Researcher: The target is an HTH iclR-type domain-containing protein from Thermoproteota.

Target sequence: MVCAKSQVLDEKGIKILKALAEFTEPATCKQISEKSGVPVKSVIGKMRALVRAGYVERPEKGKYIITDKGKEAIKK

Starting minibinder: PPFSEKMVDEIADIVAEAGFVNFDEDDEEYFEEMVDFIEEIFIHYFDIDPKVYSRRDYYRLIKRVKRRLRARQ

Folding the sequences together gives this model.
């Protein structure tokens, strides 16, 4: 099992998680892109890695919400 | 329905960042995972309902995406 936390939680990953944390309901990648400043192509790609690592859930296709693990990852 | 060269290129751009470690389109588990991901691309990036595409359409698309990613190495 490769646990590449630094790759998943790179600058783009952190920006995505911080943006997701501001939503109270599942958000689309376009909404996340607009709030995070990360290009939508990169959001869609990184989102798969974030979901697989447990930082994000996908309750339905096209909609994402941060997990408790994701919230802990961006706490400072 | 045929996918344009531009669509294939853009899908490949997105897939390149997604962390797939296997590109064996004949592996059923990989195929299903890649289709699920590409459906997200159609929804999020292209604003297309992916239900218009058949399994055969996806198989051919995945092969074209794989070819693109190999060419970038």
């Amino acid at each position: 099992m490769v646990c590449a936390k630094s790759q998943v939680l790179d600058e783009k990953g952190i920006k995505i998680l911080k943006a997701l944390a501001e939503f109270t309901e599942p958000a689309t990648c376009k909404q996340i892109s607009e709030k995070s400043g990360v290009p939508v192509k990169s959001v869609i790609g990184k989102m798969r890695a974030l979901v697989r690592a447990g930082y994000v859930e996908r309750p339905e296709k096209g909609k994402y919400i941060i997990t408790d693990k994701g919230k802990e990852a961006i706490k400072k | 329905p045929p996918f344009s060269e531009k669509m294939v290129d853009e899908i490949a751009d997105i897939v390149a960042e997604a962390g797939f470690v296997n590109f064996d389109e004949d592996d059923e588990e990989y195929f299903e995972e890649m289709v699920d991901f590409i459906e997200e691309i159609f929804i999020h990036y292209f604003d297309i309902d992916p239900k218009v595409y058949s399994r055969r359409d996806y198989y051919r698309l995945i092969k074209r995406v794989k070819r693109r990613l190999r060419a970038r190495q």

All structures and binding effects here are inferred by computation, not measured.

What happens when the binder takes two replacements, aspartate 36 to proline and phenylalanine 37 to methionine?

Modeller: Predicted affinity decreases, so the starting design remains the incumbent, the best so far. Its Asp36 forms salt bridges with target Arg58 and Lys61, while Phe37 rests against target Ile44 and Arg48. The variant cannot be placed reliably. Proline may distort the binder's second helix, but either replacement could be responsible.

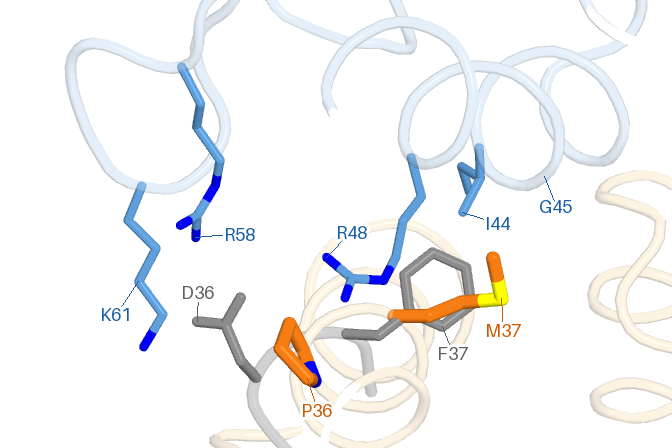
Aspartate 36 to proline and phenylalanine 37 to methionine, with old side chains gray, new ones orange, and target residues including Ile44, Arg48, Arg58 and Lys61 blue. In every panel, a dashed line is a polar contact in that particular model; the description keeps to bonds found in a majority of the models.

Researcher: What about glutamate 10 to glutamine, in the first helix?

Modeller: This is expected to be a weaker binder, and it is dropped. Glu10 only grazes target Lys41, and glutamine makes no lasting contact. Their shapes are similar, which suggests that the negative charge helps even without close pairing.

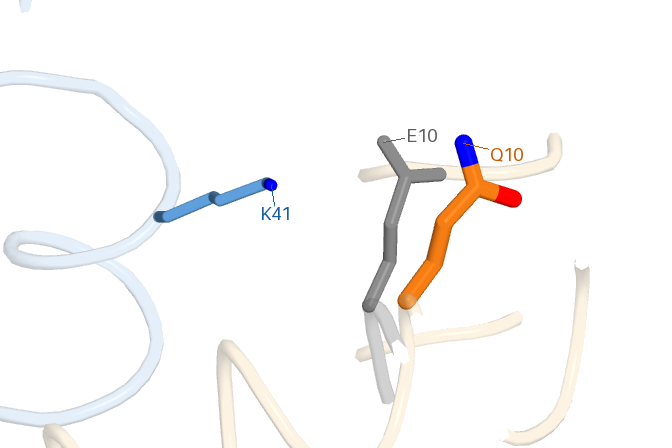
Glutamate 10 to glutamine, beside target Lys41.

Researcher: And aspartate 13 to tyrosine with glutamate 40 to aspartate?

Modeller: Predicted affinity is essentially unchanged, and the incumbent stays. Tyr13 leans on target Lys41, replacing a salt bridge. The shorter Asp40 retains the links to target Arg58 and Tyr64, loses Lys61 and Gly62, and adds a salt bridge to Arg48. Gains and losses may cancel.

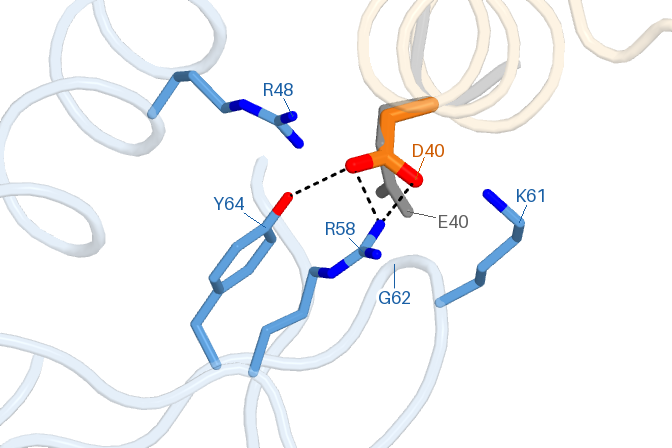
Glutamate 40 to aspartate, with target Arg48, Arg58, Lys61, Gly62 and Tyr64.

Researcher: How does glutamate 17 to aspartate fare with phenylalanine 37 to alanine?

Modeller: Predicted affinity is lower, so neither is kept. Binder Glu17 pairs with target Lys12 and hydrogen-bonds to Ser42. Aspartate might fall short of them, and alanine removes the ring lying against target Ile44 and Arg48. With no dependable bound structure, both explanations are tentative.

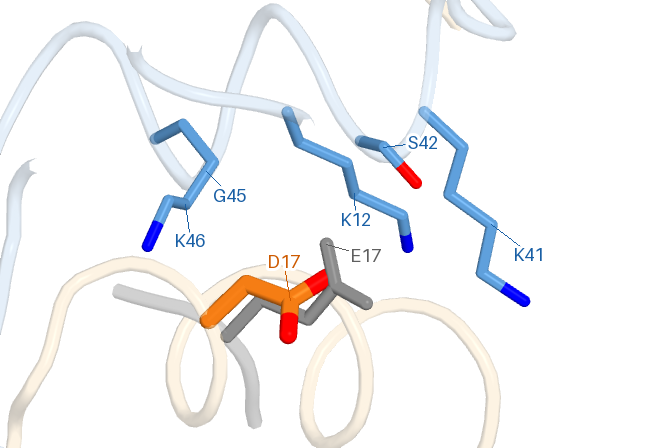
Glutamate 17 to aspartate, near target Lys12, Ser42 and Gly45.

Researcher: The next step combines aspartate 13 to leucine and aspartate 36 to glutamate.

Modeller: Predicted affinity decreases sharply, and the incumbent stands. Leucine cannot reproduce Asp13's salt bridge to target Lys41, and glutamate lengthens the acid facing target Arg58 and Lys61. The variant's placement is uncertain, so contacts cannot explain the size of the loss.

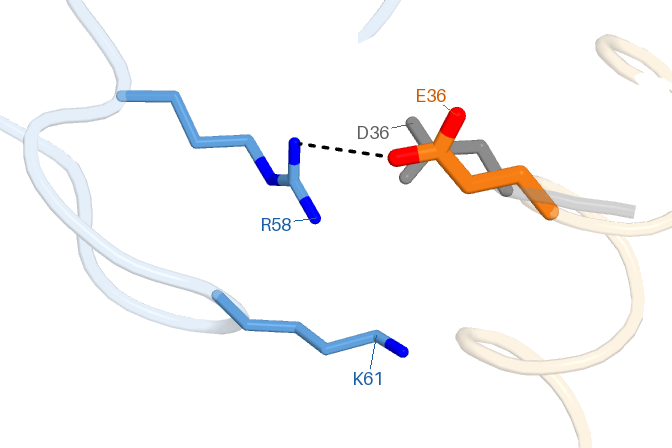
Aspartate 36 to glutamate, with target Arg58 and Lys61.

Researcher: What does histidine 44 to glutamate do, in the second helix?

Modeller: Predicted affinity increases, making this the new incumbent. Binder His44 sits against target Ile44 and Gly62, whereas Glu44 hydrogen-bonds to target Tyr64. Target Arg48 also gains bonds to binder Glu33 and Asp36, while losing its hydrogen bond to Ala18 and its contact with Phe20. Another acid plausibly suits a surface so rich in lysine and arginine.

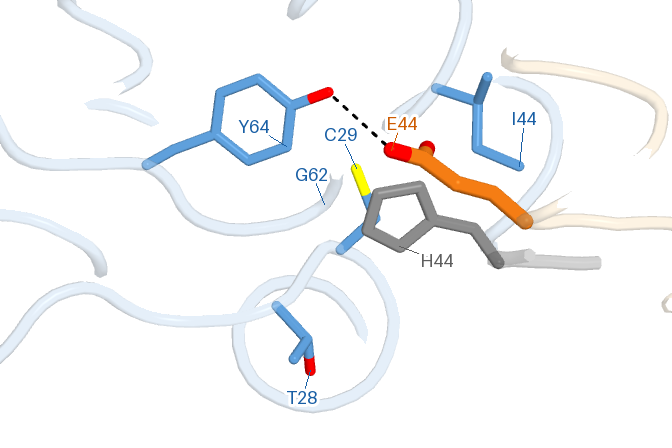
Histidine 44 to glutamate, near target Ile44, Gly62 and Tyr64.

Researcher: With Glu44 in place, what follows from alanine 18 to glutamine and glutamate 40 to aspartate?

Modeller: A weaker binder is expected, and both are discarded. Ala18, in the first helix, touches target Gly45 and Arg48, but glutamine touches only Gly45. Asp40 preserves the salt bridges to target Arg48 and Arg58. Glutamine may be too bulky for this close approach, though its effect is not isolated.

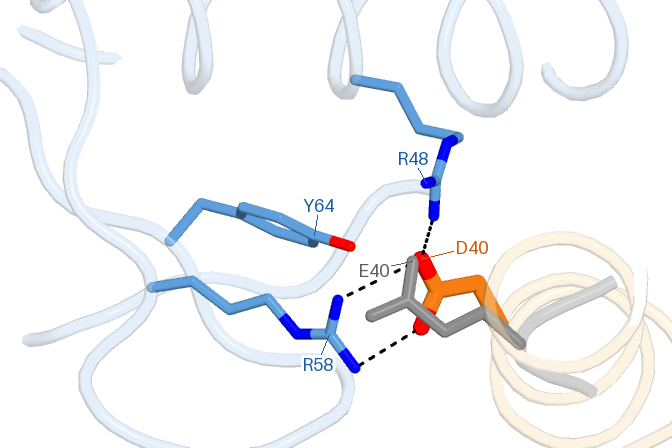
Glutamate 40 to aspartate, with target Arg48, Arg58 and Tyr64.

Researcher: What about isoleucine 14 to tyrosine plus glutamate 17 to histidine?

Modeller: Predicted affinity is much lower, leaving the incumbent in place. Binder Ile14 nestles against target Lys41 and Ile44, where tyrosine might be crowded, and histidine removes the negative charge facing target Lys12. No trustworthy bound arrangement emerges to confirm either idea.

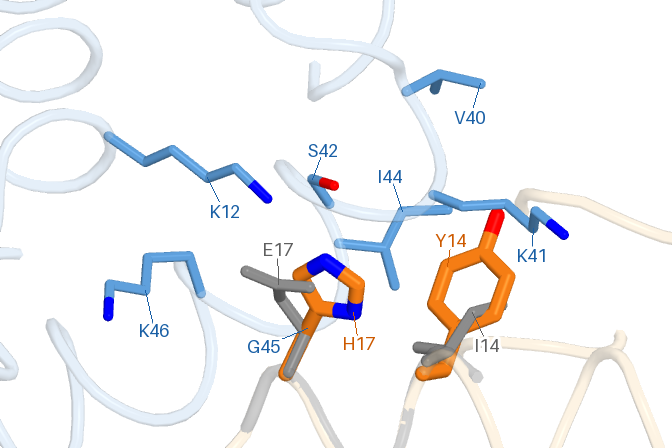
Isoleucine 14 to tyrosine and glutamate 17 to histidine, overlaid on the earlier design's pose near target Lys12, Lys41, Ser42 and Ile44.

Researcher: And glutamate 10 to glycine with glutamate 44 to arginine?

Modeller: Predicted affinity decreases, so both glutamates stay. Arg44 loses the hydrogen bond to target Tyr64 and merely brushes Ile44, Lys61 and Gly62. Binder position 10 remains marginal to target Lys41. Reversing a charge near a basic surface could hurt, as could putting flexible glycine in a helix.

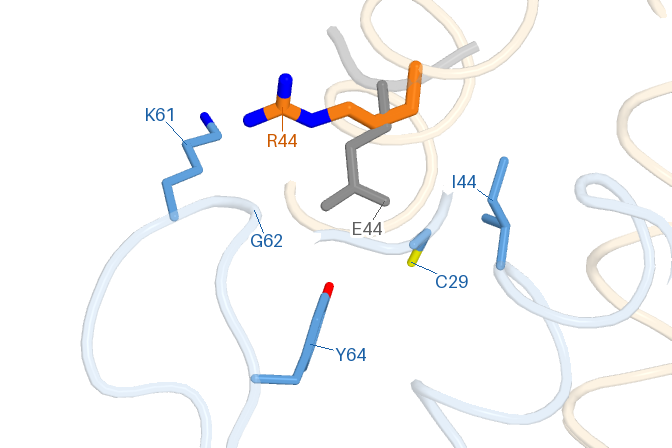
Glutamate 44 to arginine, near target Ile44, Lys61, Gly62 and Tyr64.

Researcher: Next come aspartate 36 to serine and tyrosine 45 to methionine.

Modeller: The result is expected to be a far weaker binder and is set aside. Ser36 hardly reaches target Arg48, with which aspartate forms a salt bridge. Met45 keeps tyrosine's contacts with target Lys41 and Ile44 but loses Val40. The missing charge pair is a plausible cause, although the two effects cannot be separated.

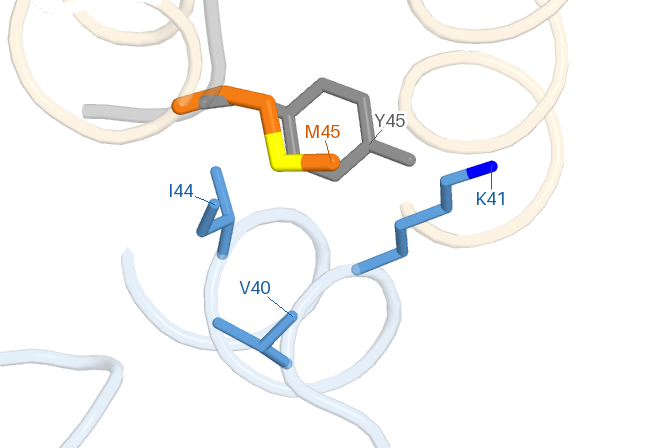
Tyrosine 45 to methionine, with target Val40, Lys41 and Ile44.

Researcher: What happens with glutamate 17 to glutamine and aspartate 36 to glutamine?

Modeller: Predicted affinity is lower, and the acids remain. Gln17 hydrogen-bonds to target Ser42 but lacks the salt bridge to Lys12, while Gln36 only skims target Arg48. Neutral amides appear to be poor substitutes for charge at one or both sites.

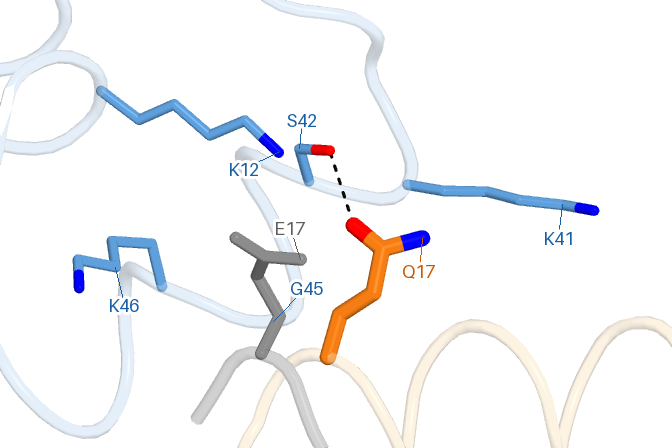
Glutamate 17 to glutamine, near target Lys12, Ser42 and Gly45.

Researcher: How about alanine 18 to glutamine, this time with glutamate 40 to proline?

Modeller: There is a large decrease in predicted affinity, so the incumbent holds. Proline removes the acid pairing with target Arg48 and Arg58 and may disrupt the second helix. Glutamine again adds bulk facing target Gly45. The new contacts are unknown, because the variant has no convincing placement.

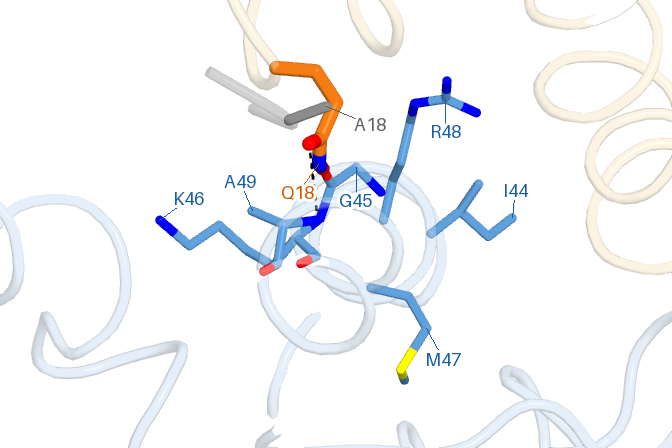
Alanine 18 to glutamine, near target Gly45, Arg48 and Ala49.

Researcher: And phenylalanine 3 to leucine with alanine 18 to serine?

Modeller: Predicted affinity is higher, and both replacements join the incumbent. Binder position 3 lies in a loop, with no persistent target contact before or after. Ser18 is small enough to keep alanine's contacts with target Gly45 and Arg48, and binder Asp36 gains a salt bridge to target Lys61. That may contribute, but the contacts do not reveal which replacement helps.

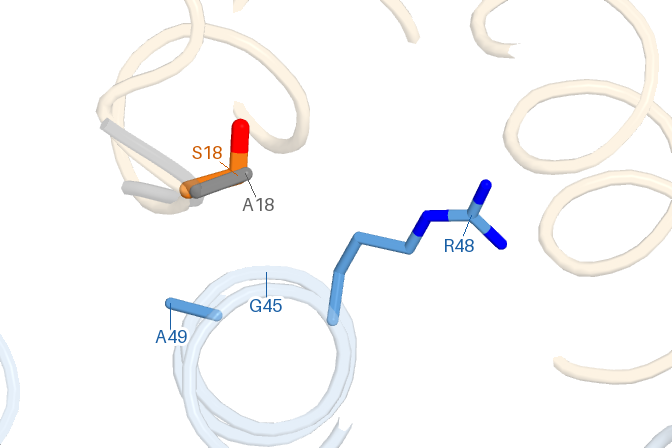
Alanine 18 to serine, with target Gly45, Arg48 and Ala49.

Researcher: From there, what about tyrosine 30 to tryptophan and glutamate 40 to methionine?

Modeller: This step decreases predicted affinity and is not carried forward. Neither ring at binder position 30 engages the target consistently. Met40 still lies against target Arg58 and Tyr64, but without glutamate's salt bridge and hydrogen bond. That suggests the site prefers a carboxylate to nonpolar contact alone.

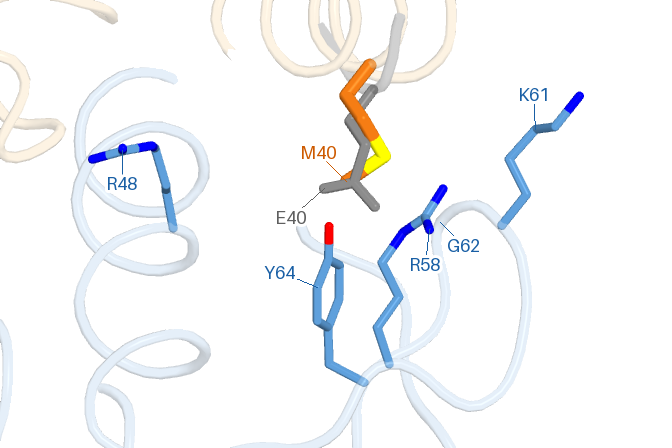
Glutamate 40 to methionine, near target Arg48, Arg58 and Tyr64.

Researcher: What comes of glutamate 25 to proline with tyrosine 45 to alanine?

Modeller: This is expected to be a much stronger binder, and it becomes the incumbent. Binder position 25, in a loop, has no stable target contact in either form. Ala45 touches only target Lys41, giving up Val40 and Ile44. Elsewhere, target Lys41 switches its salt bridge from binder Asp13 to Glu10, binder Phe37 gains contact with target Ile44, and binder Glu40 pairs with target Arg48. The smaller side chain may let the helices settle differently, or proline may stiffen the loop. Neither can be credited alone.

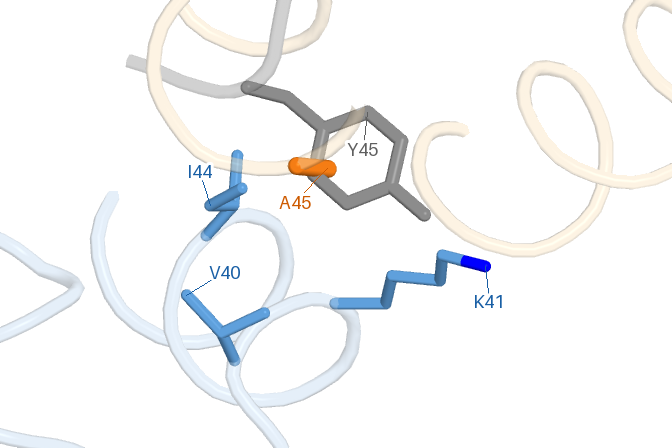
Tyrosine 45 to alanine, with target Val40, Lys41 and Ile44.

Researcher: And glutamate 17 to tryptophan with asparagine 22 to isoleucine?

Modeller: Predicted affinity is far lower, so neither is adopted. Trp17 rests on target Lys41 and Ser42 but forfeits the salt bridge to Lys12 and the hydrogen bond to Ser42. Binder loop position 22 makes no sustained target contact either way, so the lost glutamate is the likelier cause.

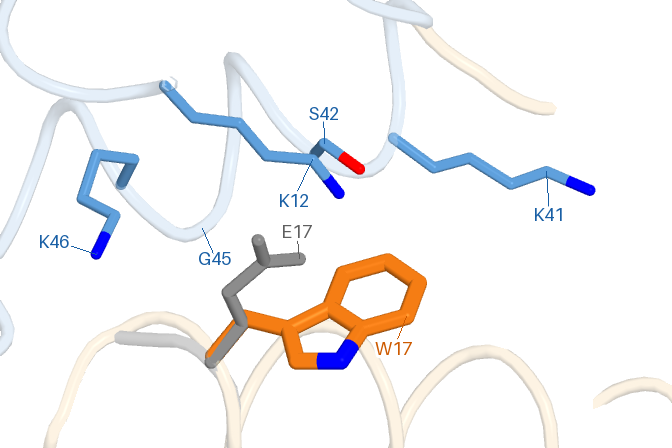
Glutamate 17 to tryptophan, near target Lys12, Lys41, Ser42 and Lys46.

Researcher: Which design comes out best overall?

Modeller: The one carrying phenylalanine 3 to leucine, alanine 18 to serine, glutamate 25 to proline, histidine 44 to glutamate and tyrosine 45 to alanine. Its predicted affinity is much higher than the starting design's, and its interface is modelled with confidence.

Final sequence: PPLSEKMVDEIADIVAESGFVNFDPDDEEYFEEMVDFIEEIFIEAFDIDPKVYSRRDYYRLIKRVKRRLRARQ

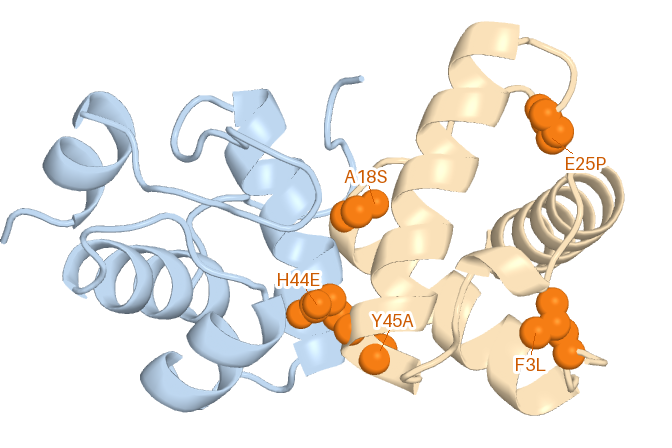
The whole final complex, with the target pale blue, the binder pale orange and side chains that differ from the start as orange spheres.

Researcher: So what does this target want from a binder?

Modeller: The predictions favor acids around a small hydrophobic patch. On the binder's first helix, Glu10 pairs with target Lys41, and Glu17 with target Lys12. On the second, Asp36, Glu39 and Glu40 together engage target Arg48, Arg58, Lys61 and Tyr64. Binder Glu44 now hydrogen-bonds to the backbone of target Lys30, whose charge pairs with binder Asp47. Only Glu10 and Glu44 are supported by single replacements.

Binder Ile14 and Phe37 supply the hydrophobic contact around target Ile44. Small side chains are favored at binder positions 18 and 45, facing target Gly45 and Lys41, though that evidence comes from paired replacements. With the same caution, the predictions argue against proline within the second helix, bulky residues at binder positions 14, 17 and 18, and removing the negative charge at 17, 36 or 40.